# Nanobody variants against mini-ribonuclease 3

A leucine at the end of a helix marked the centre of the site on mini-ribonuclease 3 from Lactobacillaceae, and all three CDR loops of the starting nanobody touched it. Every structure and binding outcome described here was computed, and none was measured.

Target sequence: MHNLQYEQMNGLSLAYIGDAIYELEVRQHLLSLGITKVNALQKQSKFYVSAKAHAALFNHMTTDNILTEQELVYFKRGRNAKSHTKAKNTDVVTYRISTGVEALFGYLYLSEQHERISQLMRWIFEQVETGRTSE

Starting nanobody: QLQLVESGGGLVQPGGSLRLSCEASGSISSIAAMAWYRQAPGKQRELVAWISSLGDTYYADSVKGRFTISRDNAKNTVYLQMNSLRPEDTAIYYCAALDVSDDSPKLHWGKGTPVTVSS

Predicted complex (target, then binder):
Amino acid sequence: MHNLQYEQMNGLSLAYIGDAIYELEVRQHLLSLGITKVNALQKQSKFYVSAKAHAALFNHMTTDNILTEQELVYFKRGRNAKSHTKAKNTDVVTYRISTGVEALFGYLYLSEQHERISQLMRWIFEQVETGRTSE
Amino acid sequence: QLQLVESGGGLVQPGGSLRLSCEASGSISSIAAMAWYRQAPGKQRELVAWISSLGDTYYADSVKGRFTISRDNAKNTVYLQMNSLRPEDTAIYYCAALDVSDDSPKLHWGKGTPVTVSS
């Protein structure tokens, strides 16, 4: 079982698994909406999974005080992780925030907080779908 | 243009029932889900119930077991059956439709139908 490994994992490793978990939740959501064409699924997915979407969502998480102190610790572990992003220099802050969001979901998954993941994803879907992330 | 028209609101005693209806018309081809939201005075608008085009449903905890969302896709109409109503259910109830065209996903809103639960 995954009792202790996530506490010692670095932010990039947490983001590695968290990226997959977040993507899975988005894909399930889009399929539940009845979207069947792969091109349409891909076009809609970017509004939920892009680095810009992650950064906008995190700003609202902060404004709305959505994250616990413990969750923020793991977000910061991802955001503060050292990575080489020369190809994306103009968006470094956005990219780092996105990695933080992914690391947060990696933590939640490895710590088996499935109800919390579902709660956050429902909130995320509402933010995207009410237009709070298109600015 | 997409239009959403709610009906069925009104005044009801505690323990009573109401059935809300919302008919969608106009540009409806990209509507993937429909929902009911509500807003009580001084509170934020909150999701009450949601139904996808595939029939998947979701309910807020405060209404589970008392409210039922259903749809008639042929008529582009969504219903909210509200049973065992309580004073805290008093709010303006809004129909919403999720449009998933090539642009970003967007909720379209009806004008709302008031529901008052009081003795």

Numbering ran sequentially along each chain, not by an antibody scheme. That leucine was the target's Leu33. CDR2 lay against it and the neighbouring His29, Ser32 and Gly34, while CDR3 reached across to the target's Gln44, Phe47, Tyr48 and Glu129. Each variant was built on and compared with the reference, the best design up to that point.

1. The P105N variant was predicted to bind more weakly than the reference. In CDR3, Pro105 had rested against the target's Phe47, Tyr48 and Glu129, and with asparagine the nanobody could not be placed reliably. A short polar side chain was probably a poor substitute for a ring lying against aromatics.

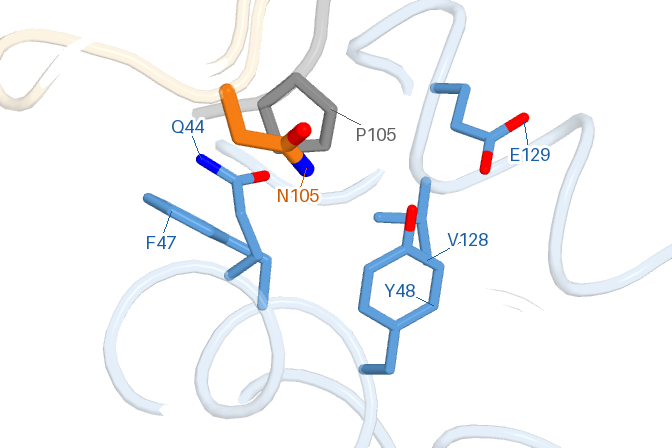
P105N beside target Phe47, Tyr48 and Glu129, with the old side chain gray, the new one orange and target residues blue. Only one of the repeated predictions is pictured each time, with dashes for its possible hydrogen bonds; a bond that most other predictions lack is treated as absent in the text.

2. After L107H, the nanobody showed a loss in predicted affinity. Leu107 of CDR3 had leaned on the target's Glu129, their backbones joined by a hydrogen bond. The histidine variant gave no trustworthy complex, perhaps because its rigid ring disturbed that pairing.

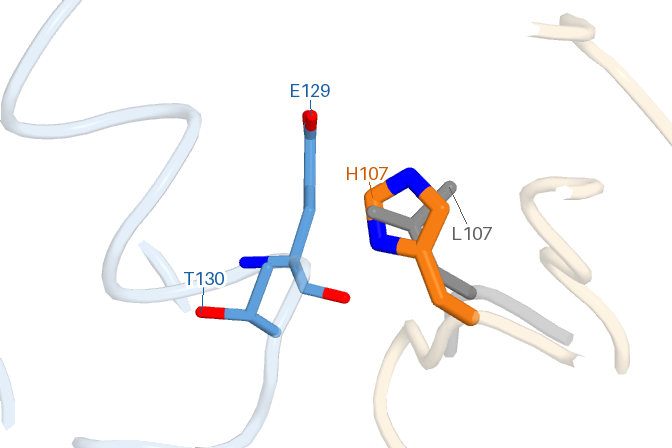
L107H beside target Glu129 and Thr130.

3. The computed binding outcome for L54Y was a loss. Leu54 of CDR2 had covered the target's Ser32 and Gly34, where helix turned into loop. Tyrosine may have been too bulky there, although the model was too uncertain to show it.

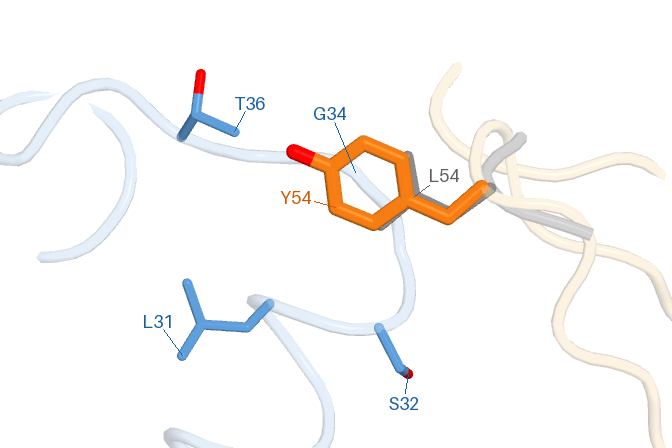
L54Y beside target Ser32 and Gly34.

4. S52L left the nanobody's predicted binding about where it was. In CDR2, Ser52 had hydrogen-bonded to the backbone of the target's Ser32, whereas leucine lay against Ser32 and Leu33. The nanobody's Leu54 and Asp56 gained hydrogen bonds to the target while its Ser53 and Leu107 lost theirs, apparently an even trade.

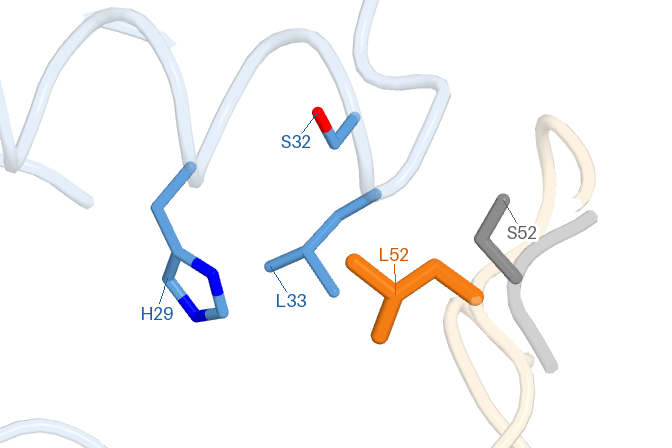
S52L beside target His29, Ser32 and Leu33.

5. For the variant combining S101Y, D103Y and K106Y, binding was expected to be weaker than the reference's. In CDR3, the backbones of Ser101 and Asp103 had hydrogen-bonded to the target's Gln44, and Lys106 had grazed the target's Glu129. No dependable complex emerged, and no single tyrosine could be blamed.

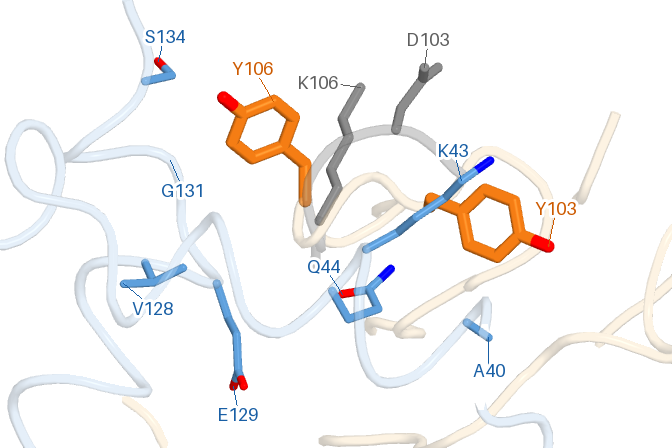
D103Y and K106Y near target Lys43, Gln44 and Glu129.

6. The S104F variant and the reference were predicted to bind about equally. Phenylalanine kept this CDR3 position's contact with the target's Phe47 and added Val128 and Ser134. The nanobody's Pro105 came away from the target's Tyr48, however, possibly cancelling any benefit.

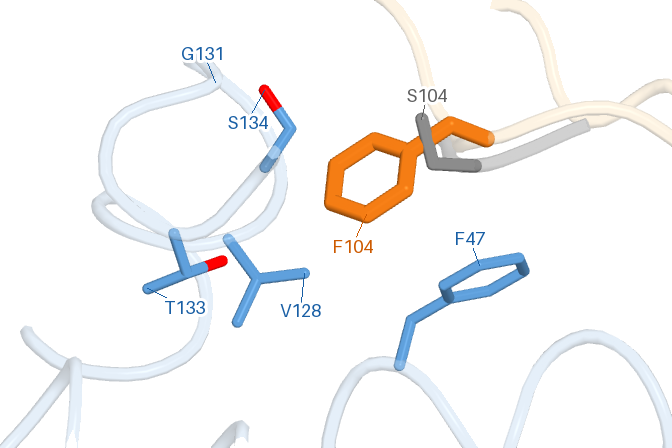
S104F beside target Phe47, Val128 and Ser134.

7. After D102R, modelled affinity stayed roughly level. Asp102 of CDR3 had only brushed the target's Lys43, and arginine merely skimmed Lys43 and Gln44. Hydrogen bonding to that glutamine shifted from the backbones of the nanobody's Ser101 and Asp103 to that of Val100. The starting design remained the reference.

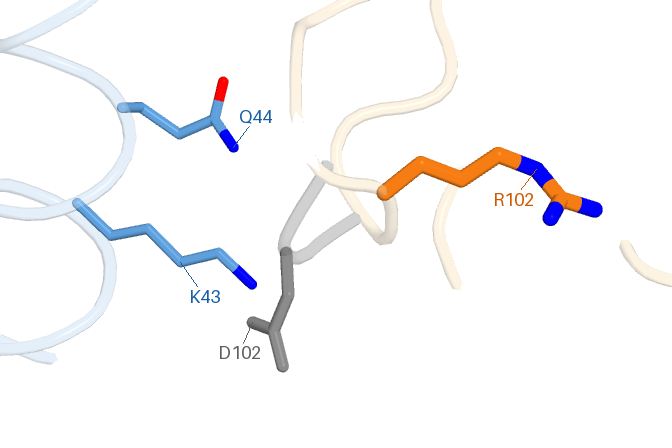
D102R beside target Lys43 and Gln44.

8. The predicted binding outcome for D56K was a large gain, and this variant became the reference. Asp56 of CDR2 had hardly reached the target's Ser32, whereas lysine settled against it. That modest contact did not explain so large an effect. The charge reversal may have helped, but no salt bridge appeared.

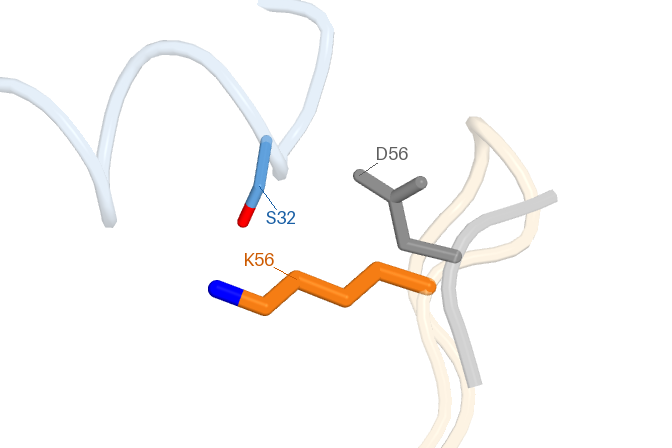
D56K beside target Ser32.

9. Together, A32H, Y58F and S104R made predicted binding neither clearly stronger nor weaker, and they were not kept. In CDR1, histidine touched the target's Leu33 as alanine had. In CDR2, Phe58 stayed on the target's Arg122, and in CDR3, Arg104 retained the target's Phe47 and added Ser134. The similar contacts were consistent with the similar outcome.

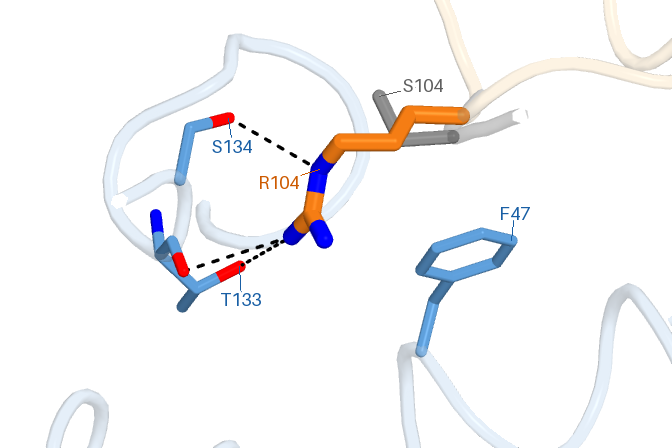
S104R beside target Phe47, Thr133 and Ser134.

10. For L107K, binding was expected to be weaker than the reference's. Lysine formed a salt bridge with the target's Glu126 and still lay along Glu129 and Thr130, but the backbone hydrogen bond to Glu129 disappeared. The nanobody's Trp50 and Pro105 also left the target's Leu33 and Glu129, respectively. The new charge pair apparently did not repay those losses.

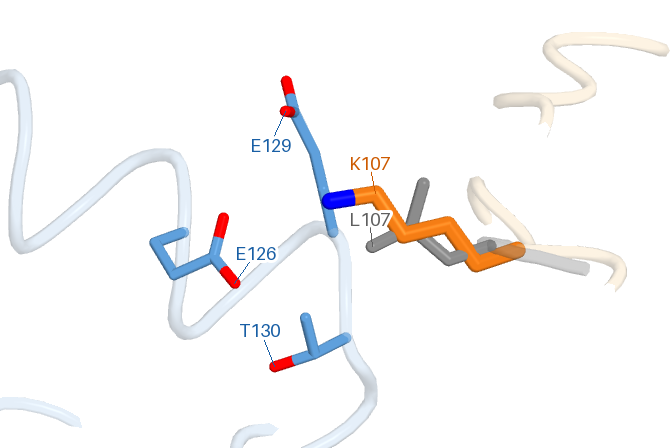
L107K beside target Glu126, Glu129 and Thr130.

11. The P105Q variant was predicted to bind more tightly and became the reference. Glutamine kept proline's contact with the target's Phe47 and hydrogen-bonded to Gln44 and Tyr48. Being one methylene longer than asparagine, it plausibly reached partners that the shorter amide could not. Elsewhere, the nanobody's framework Leu47 met the target's Glu126, while some contacts were lost, including the backbone bond from the nanobody's Leu107.

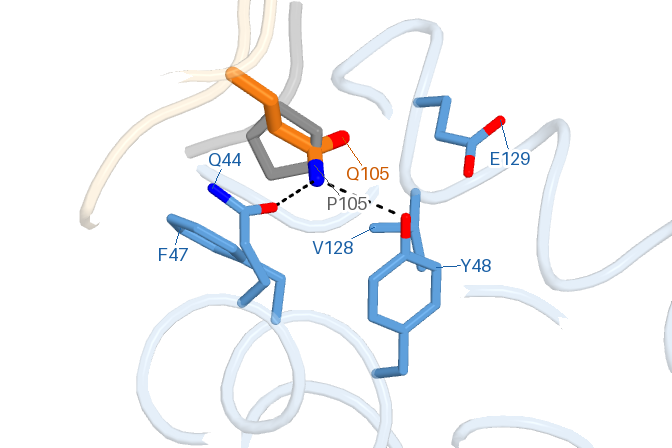
P105Q beside target Gln44, Phe47 and Tyr48.

12. After S52Y, Q105P and L107K, predicted affinity fell below the reference's. Tyr52 exchanged serine's bond to the target's Ser32 backbone for one to His29, and it lay against His29, Ser32 and Leu33, displacing the contacts of the nanobody's Trp50 there. Pro105 gave up glutamine's hydrogen bonds, and Lys107 again paired with the target's Glu126. Earlier variants made both CDR3 mutations suspects, but this one did not separate their effects.

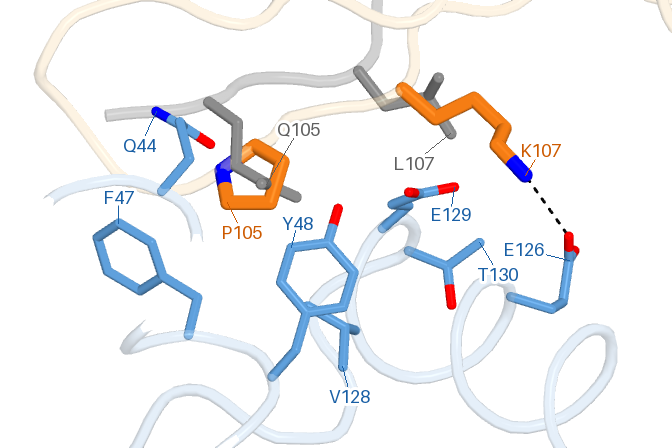
Q105P and L107K near target Phe47, Tyr48, Glu126 and Glu129.

13. The computed binding outcome for W50L was a loss. Trp50 of CDR2 had spanned the target's His29, Leu33 and Arg122, whereas leucine made no lasting contact. It was presumably too small to cross the gap that the indole had filled.

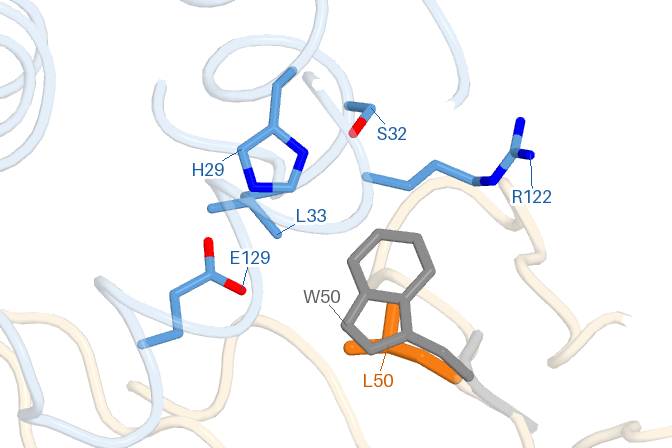
W50L beside target His29, Leu33 and Arg122.

14. A32G, S52Y and Q105P together strengthened predicted binding, and all three were carried forward. Gly32 only grazed the target's Leu33, on which alanine had rested. Tyr52 again took over from Trp50 at the target's His29 and Leu33, hydrogen-bonding to the histidine. Pro105 lay on the target's Phe47 and Tyr48 without glutamine's hydrogen bonds, and the nanobody's Leu98 and Val100 closed on the target's Leu33. Unlike variant 12, this one had Gly32 and kept Leu107, and either could have made the difference.

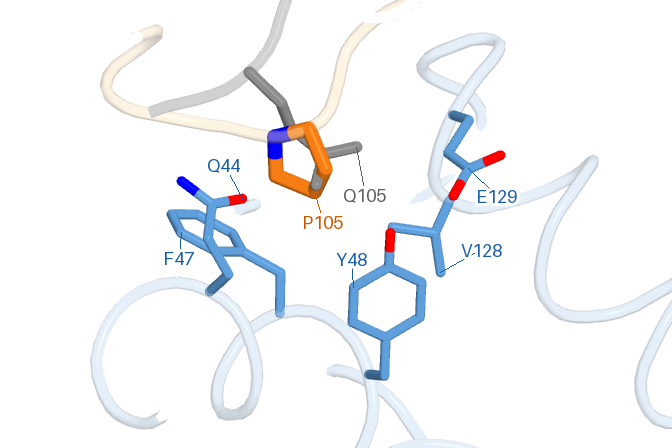
Q105P beside target Gln44, Phe47 and Tyr48.

15. For Y52N, P105K and K106H combined, binding was expected to be far weaker than the reference's. The mutations removed the tyrosine ring from the target's His29, Ser32 and Leu33, and the proline ring from its Phe47 and Tyr48. Those losses probably mattered more than replacing the nanobody's peripheral Lys106, but no reliable complex was available to check.

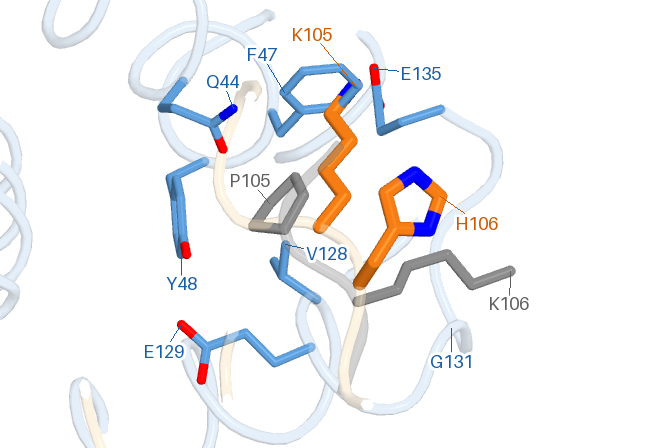
P105K and K106H laid onto the reference's pose, near target Phe47, Tyr48 and Glu129.

16. The G32F variant was predicted to bind far more weakly than the reference. Where glycine had scarcely touched, phenylalanine pressed on the target's Leu33, Gly34 and Ile35. The nanobody's Val100 moved off the target's Leu33 and Ile35 onto Gln44, which lost its hydrogen bond to the backbone of the nanobody's Asp102. The ring seemed to compete with CDR3 for the same surface.

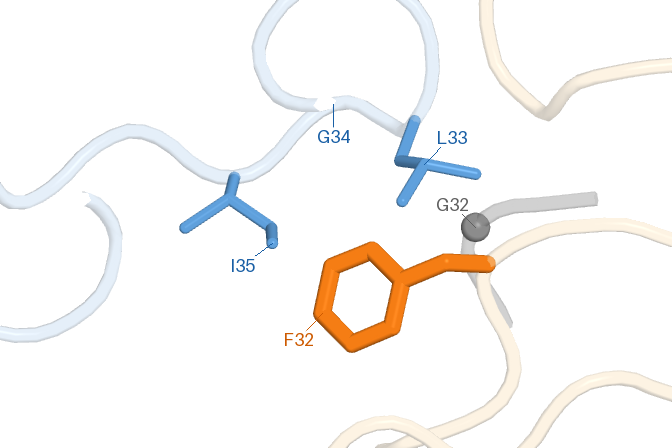
G32F beside target Leu33, Gly34 and Ile35.

The best design was variant 14, which differed from the start by A32G, S52Y and D56K. Its interface was modelled with confidence, and its predicted binding was far stronger than the starting nanobody's.

Final nanobody: QLQLVESGGGLVQPGGSLRLSCEASGSISSIGAMAWYRQAPGKQRELVAWIYSLGKTYYADSVKGRFTISRDNAKNTVYLQMNSLRPEDTAIYYCAALDVSDDSPKLHWGKGTPVTVSS

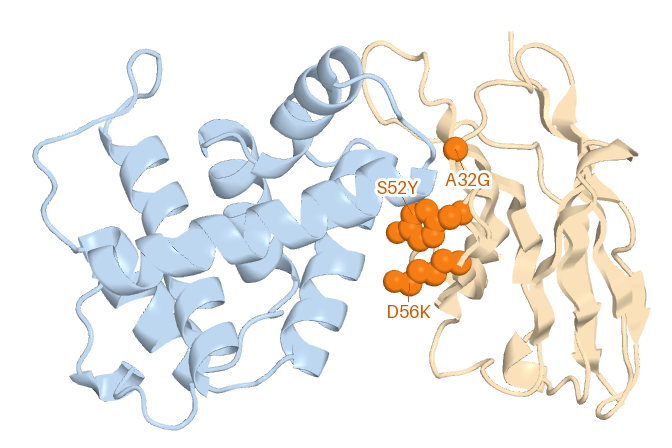
The whole final complex, with the target pale blue, the nanobody pale orange and the side chains that differ from the start as orange spheres.

The predictions favored a nanobody that surrounded the target's Leu33, using aliphatic Leu98 and Val100, a hydrogen bond from Ser53, and an aromatic ring that also reached the target's His29, supplied by Trp50 or Tyr52. They preferred leucine at nanobody positions 54 and 107, and strongly preferred lysine to aspartate at 56. Facing the target's Phe47 and Tyr48, position 105 did well with proline or a hydrogen-bonding glutamine, while the CDR3 backbone engaged the target's Gln44. Nanobody positions 102 and 104 tolerated the replacements tried. The predictions argued against phenylalanine at 32, tyrosine at 54, asparagine at 105 and several new CDR3 tyrosines at once, and against assuming that an added contact or salt bridge would outweigh what it displaced.